Client: The site I care about has a tryptophan on a helix, close to a strand lined with both greasy and acidic side chains. The protein is the endoribonuclease YbeY from Gammaproteobacteria.

Target: MTAAASELERLDLDVQYALEPCPGLPDEARFQRWVLAALDGAGHPGEAALALRLVAEEEGRALNHAWRGKDYPTNVLSFPFEQPPGLDTPLPELGDLVVCAPVVAREAREQGKAEADHWAHLVVHGVLHLLGHDHQNDAEADVMEDLERRVLADLGIADPYRDDEQ

Starting nanobody: QVQLQESGGGLVQAGGSLRLSCAASGSIPLILIMGWYRQAPGKQRELVAAIRLAGRTIYANSVKGRFTISRDNAANTVYLQMNSLKPEDTAVYYCNVKQPSPGAGTEDYWGQGTQVTVSS

Backbone model:
């Protein structure tokens, strides 16, 4: 078994396209590569399982309102998995990511980014959040952003936090 | 506030089947996980099965292949189909619902429990 095939076997990624087909959406292979890169960058060597659900604005708005109390669609929502009690070994489940594809496209256009690069950033960001990283204070934000930059650089993607990257 | 209404428990012969259901009502903006736990006399409450927002399922090893969890999102109802029942499945079965809590984190809600008794 090759090293690449072994990496894919440790990841159980359920990609759900819960919207009308449109051009420019990443395929499952790209999502798998981005998720694996985030796991490696975060030092998560074991098995991982998660769902990645792509939604349109109506579902995105409803979920953001229910989860964060905000009545607008946001780019990515992370729903971390809490281990149920009474298990001998923790489950490999990380949780669920929901990405609002129209928001991703709009943000990439507004920021002068390649849409694929913005997708990669938001997926990496969401995975790090599921792994317990946060950015609610300056120290946490610095750590998470530095990790994101490193992961994206390994994927060949420009630093998303630079003002001069138009 | 979430109210949980469980049904479907009872007495059944070994090898038989039962179907449990649990309907959630009340203030339900989002249900992250729905599931079933069980507690036999003298034992700790244990996970039986759970189903997540995106539809992924989790089963205890002791029930894999015999029990099936499913979810009707429109009705906010979770089902547990229990086939090939064994005397060791005898327990009180509790419905569990986890939803977001204002301010951060989650809240658990529990049903009152329904007795399942499997005779040998």
């Amino acid at each position: 078994m090759t090293a690449a095939a072994s990496e894919l076997e440790r990841l159980d990624l359920d990609v759900q396209y819960a919207l009308e087909p449109c051009p420019g959406l990443p395929d499952e292979a790209r999502f798998q590569r981005w998720v694996l890169a985030a796991l490696d960058g975060a030092g998560h060597p074991g098995e991982a399982a998660l769902a990645l659900r792509l939604v349109a604005e109506e579902e995105g708005r409803a979920l953001n309102h229910a989860w964060r109390g905000k009545d607008y669609p946001t780019n990515v929502l992370s729903f971390p998995f809490e281990q149920p009690p009474g298990l001998d070994t923790p489950l490999p489940e990380l949780g669920d990511l929901v990405v609002c594809a129209p928001v991703v496209a709009r943000e990439a256009r507004e920021q002068g980014k390649a849409e694929a690069d913005h997708w990669a950033h938001l997926v990496v960001h969401g995975v790090l959040h599921l792994l317990g990283h946060d950015h609610q204070n300056d120290a946490e934000a610095d750590v998470m952003e530095d990790l994101e930059r490193r992961v994206l650089a390994d994927l060949g993607i420009a630093d998303p936090y630079r003002d001069d990257e138009q | 506030q979430v109210q949980l209404q469980e049904s479907g428990g009872g007495l059944v012969q070994a090898g038989g089947s039962l179907r449990l259901s649990c309907a959630a009502s009340g203030s339900i903006p989002l249900i992250l996980i729905m599931g079933w736990y069980r507690q036999a006399p003298g034992k700790q409450r244990e996970l039986v099965a759970a189903i997540r927002l995106a539809g992924r399922t989790i089963y205890a090893n002791s029930v894999k292949g015999r029990f099936t969890i499913s979810r009707d999102n429109a009705a906010n109802t979770v089902y547990l189909q229990m086939n090939s029942l064994k005397p060791e499945d005898t327990a009180v079965y509790y419905c569990n619902v986890k939803q977001p809590s204002p301010g951060a984190g989650t809240e658990d809600y529990w049903g009152q429990g329904t007795q399942v008794t499997v005779s040998s």

Consultant: That is the target's W67. All structures and binding effects here are computed, not measured. Numbering runs sequentially along each chain, with no antibody scheme. Each variant is built on and compared with the reference, the best design so far.

Client: Are the binder swaps I33->V, L53->R and P100->D expected to enhance or reduce affinity?

Consultant: To reduce it sharply. I33 in CDR1, L53 in CDR2 and P100 in CDR3 rest on the target's F81, F79 and W67, respectively. The variant has no reliable pose. Putting charges against aromatic rings may be costly, but the swaps can't be separated.

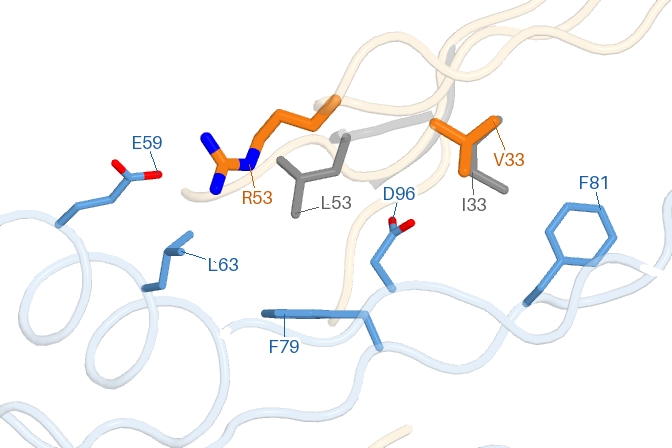
L53->R and I33->V overlaid on the reference pose near target F79 and F81, with old side chains gray, new ones orange and target residues blue. Dashes in these pictures mark polar contacts in a single prediction; a bond that most other predictions lack is treated as absent in the text.

Client: How does L30->I with R56->L and G105->D stack up against the reference?

Consultant: Far behind in predicted binding, with no dependable pose. In the reference, L30 in CDR1 lies against target A66, W67 and F79, while G105 in CDR3 has no lasting contact. R56 in CDR2 forms salt bridges with target D12 and E93, which leucine cannot do.

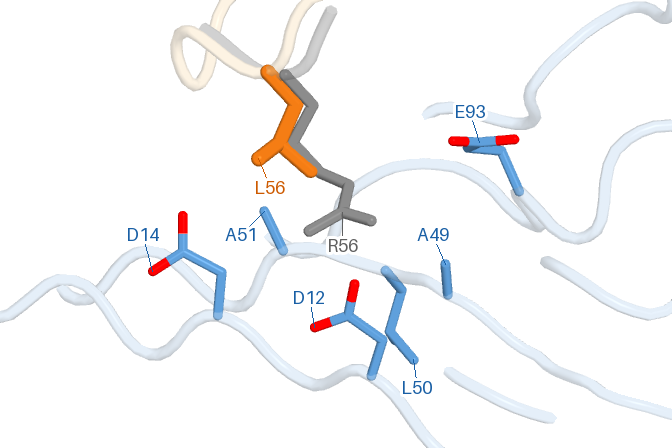
R56->L near target D12 and E93.

Client: How do L32->Y, L53->N and T106->N affect the favourability of binding?

Consultant: It is predicted to fall steeply, and the model can't place the binder with confidence. L32 in CDR1 and L53 cover target F79, L32 also touches W67, and T106 in CDR3 hydrogen-bonds to target E82. More polar groups may suit that aromatic patch poorly.

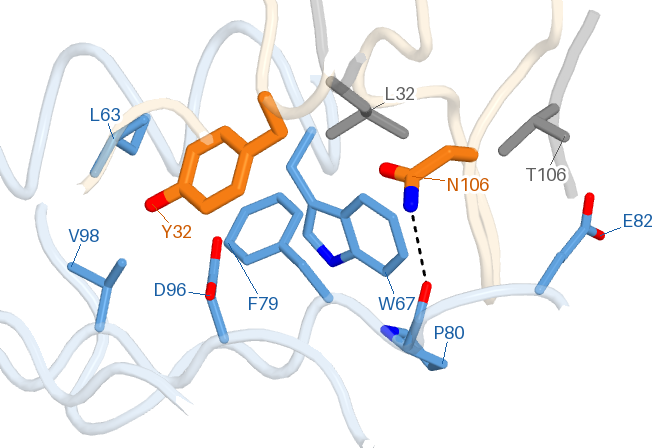
L32->Y and T106->N with target W67, F79 and E82.

Client: With R56->H alone, does the binder hold on any differently?

Consultant: Yes, it is predicted to lose some hold. Histidine touches target E93 but gives up both salt bridges and the packing on L50 and A51. The binder's R52 also loses its bridge to E93, though I58 gains contact there. Histidine is probably too short and too rarely charged.

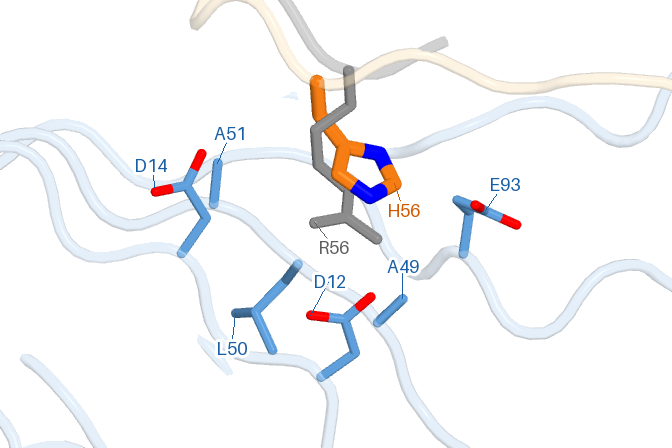
R56->H near target D12 and E93.

Client: Does R56->K outperform the reference?

Consultant: No, it underperforms in the prediction. Lysine keeps target D12 and A51 but loses E93 and L50. Charge alone seems insufficient: arginine's broad guanidinium can span two acids more readily than lysine's single amine.

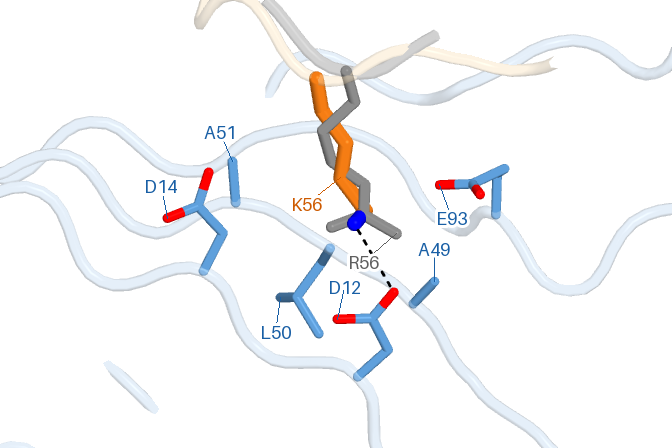
R56->K with target D12, A51 and E93.

Client: Is L53->K worse at binding than the reference?

Consultant: Yes, far worse as modelled. Replacing just this leucine on target F79 leaves no credible pose. Although target D96 is close by, the position appears to need a hydrophobic side chain more than a positive charge.

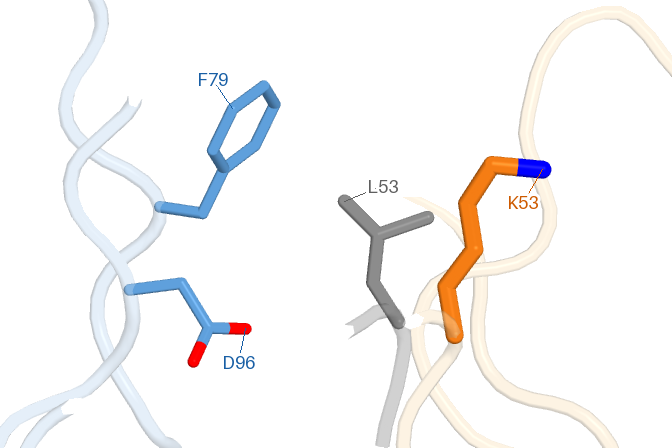
L53->K overlaid on the reference pose beside target F79 and D96.

Client: Should L32->I, R52->P and R56->K together enhance or reduce affinity?

Consultant: A large reduction is expected, and the pose is uncertain. R52 in CDR2 pairs with target E93 and D96, lies against F81 and hydrogen-bonds to the G95 backbone. Proline can't make those polar bonds and may distort the loop. R56->K is already unfavourable alone, and L32->I reshapes a contact with target W67 and F79.

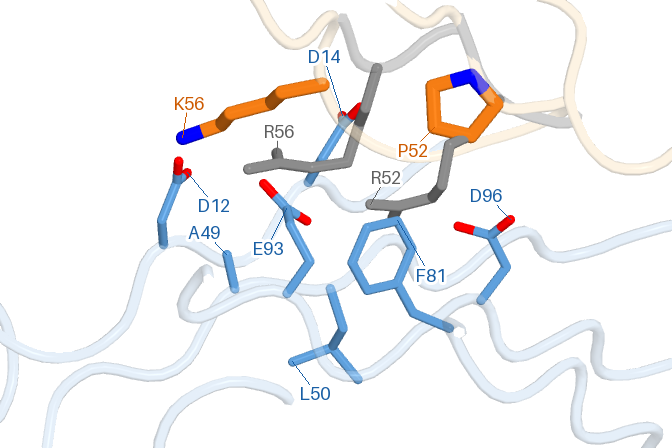
R56->K and R52->P overlaid on the reference pose near target D12, E93 and D96.

Client: Where does P29->L with A54->T stand against the reference?

Consultant: Ahead in predicted binding, so it becomes the reference. Position 29 in CDR1 only grazes target A66 either way. In CDR2, T54 keeps alanine's backbone hydrogen bond to target Q16 and its packing on D96, then adds a hydrogen bond to D96 and contact with target A51 and R53. Threonine's hydroxyl and methyl plausibly explain the gain, though neither swap appears alone.

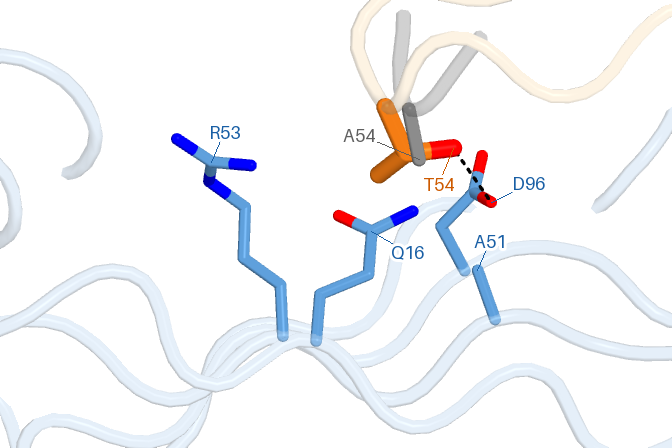
A54->T among target Q16, A51, R53 and D96.

Client: What do L30->Q, L32->R and I58->V do to the energetics of binding?

Consultant: They are computed to become much less favourable, with no trustworthy pose. Both leucines on target W67 and F79 turn polar or charged, probably a poor match for those rings. I58 in CDR2, which touches target F81 and L91, also shrinks.

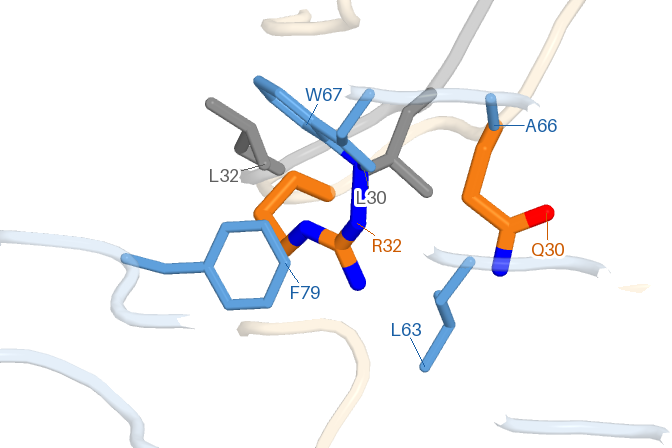
L30->Q and L32->R near target A66, W67 and F79.

Client: Do R56->L and K98->E change the binder's grip?

Consultant: Yes, the predicted grip is much weaker. L56 merely brushes target D96, the bridges to D12 and E93 vanish, and the binder's R52 loses E93 too. In CDR3, K98's salt bridge with target E82 gives way to two negative charges side by side. Both swaps look electrostatically costly.

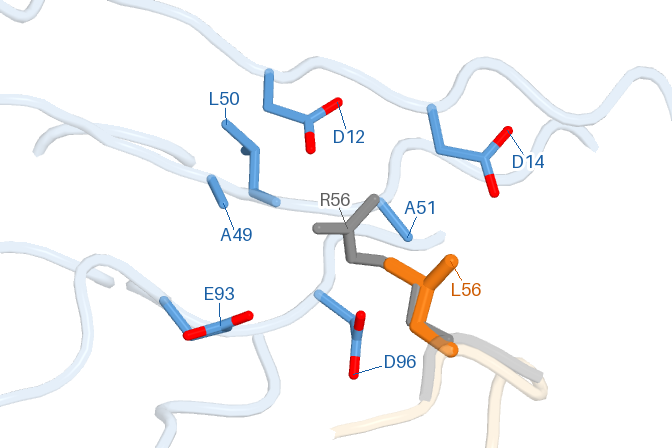
R56->L with target D12, E93 and D96.

Client: Does T54->N with T106->G beat the reference?

Consultant: No, it is predicted to fall far short, and no convincing pose emerges. Glycine removes the hydroxyl that can bond to target E82. Asparagine may not reproduce threonine's fit against target A51 and D96. Either could be responsible.

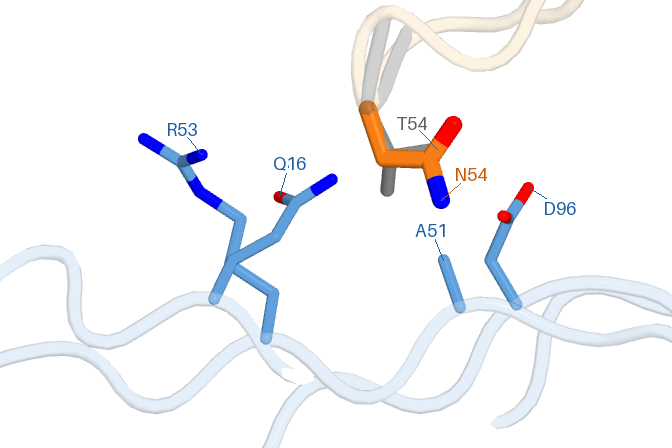
T54->N overlaid on the reference pose near target Q16, A51 and D96.

Client: Is L30->I with I33->L and R56->F a worse binder than the reference?

Consultant: Yes, it is expected to be worse. I30 keeps target A66 and W67 but loses F79, and position 33 trades a faint touch on F81 for packing on P84. F56 spreads over target D12, D14, A49, L50, A51 and E93, yet forms no salt bridge. Broad contact apparently doesn't replace charge pairing.

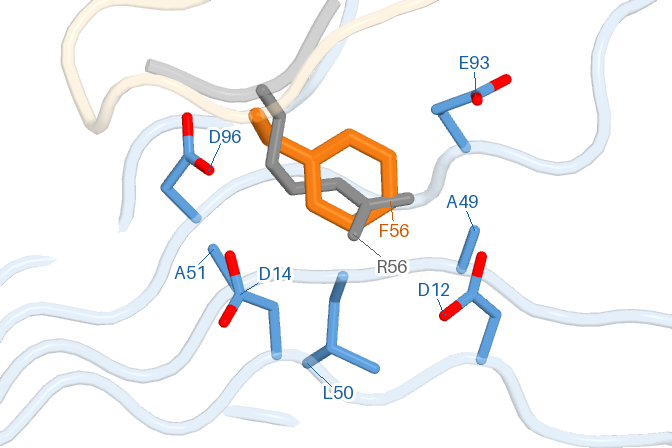
R56->F with target D12, D14, A51 and E93.

Client: Is P102->G expected to raise or lower affinity?

Consultant: Neither, by the prediction, so the reference stays. This CDR3 position has no persistent target contact with either residue. The binder's Y37, R52 and I58 lose their packing on target P85, F81 and L91, respectively, at no evident cost.

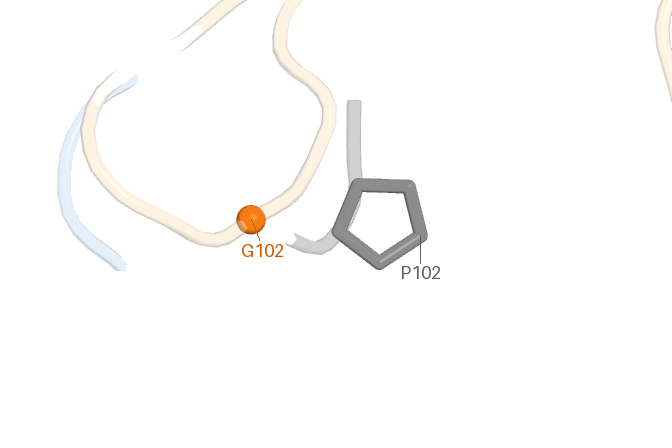
P102->G, with no target residue close enough to draw.

Client: How does R52->G with P100->R compare?

Consultant: Roughly level in predicted binding, so it isn't carried forward. Glycine gives up R52's salt bridges, backbone bond and packing, and only skims target D96. R100 stays on target W67 and adds a hydrogen bond to its backbone, while I33 settles onto F81. Gains may offset losses, or R52 may matter less than its contacts suggest.

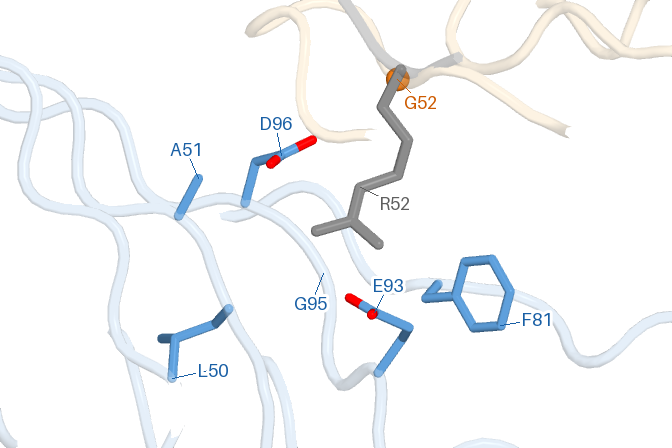
R52->G near target F81, E93 and D96.

Client: How is the favourability of binding affected by L53->F, P102->G and G105->R?

Consultant: It goes up in the model, and this becomes the reference. L53 by now scarcely reaches target F79, whereas F53 packs against L63, F79, D96 and V98. G102 still has no steady contact, and R105 just brushes target W67. The binder's A104 gains packing and a backbone-to-backbone hydrogen bond with W67, and P100 reaches A66, though some contacts lapse, including L30's with F79. A ring filling a mostly hydrophobic pocket is the likeliest explanation, but CDR3 may contribute.

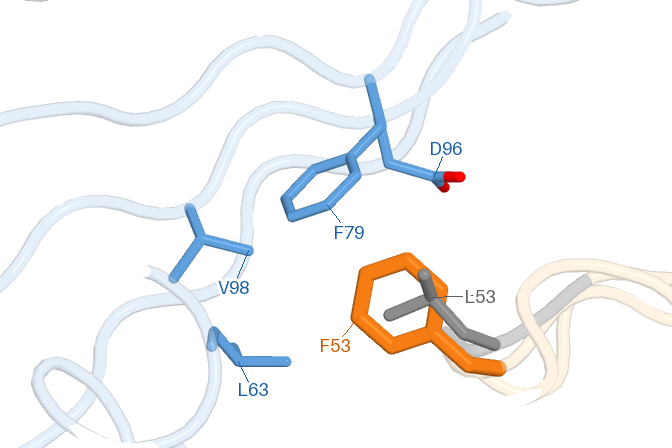
L53->F among target L63, F79, D96 and V98.

Client: And does I33->E alter how the binder holds on?

Consultant: Yes, it is predicted to hold on better, and the swap is kept. Glutamate packs on target F81 as isoleucine does, while the binder's R52 regains F81 and gains a hydrogen bond to the target's P80 backbone. E33 may help position R52, but its own target contact doesn't explain the gain.

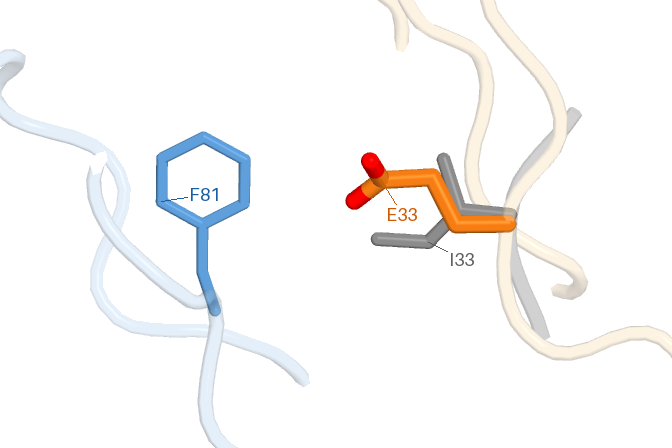
I33->E beside target F81.

Client: Which design is best overall?

Consultant: That last one, carrying P29->L, I33->E, L53->F, A54->T, P102->G and G105->R. It is predicted to bind far better than the start, with a confidently modelled interface.

Final nanobody: QVQLQESGGGLVQAGGSLRLSCAASGSILLILEMGWYRQAPGKQRELVAAIRFTGRTIYANSVKGRFTISRDNAANTVYLQMNSLKPEDTAVYYCNVKQPSGGARTEDYWGQGTQVTVSS

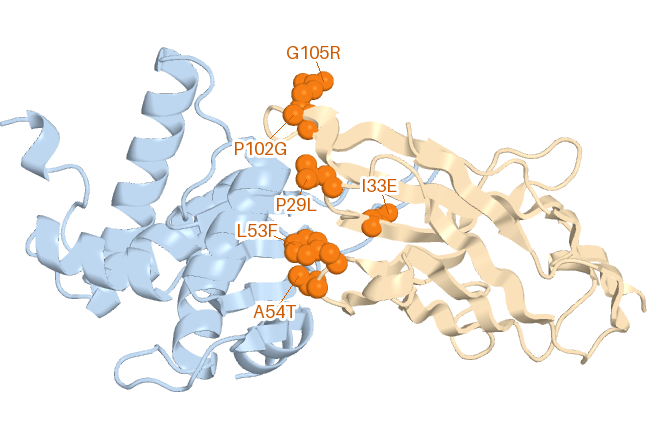
The whole final complex, with the target pale blue, the binder pale orange and side chains that differ from the start as orange spheres.

Client: So what does this target want from a binder?

Consultant: The predictions favour hydrophobic cover for the target's L63, A66, W67 and F79, through leucines at binder positions 30 and 32 and phenylalanine at 53, with CDR3 lying against W67. For the target's acids, they favour arginine at 56 bridging D12 and E93, threonine at 54 bonding to D96, and K98 and T106 meeting E82. Glutamate is preferred to isoleucine at 33. Position 102 tolerates glycine, and R52 can go, at least when P100->R accompanies it.

They disfavour lysine at 53 and every replacement tried for R56. Polar residues at 30 and 32, other polar residues at 53, proline at 52 and an acid facing target E82 also look worth avoiding, though that evidence comes only from combined swaps.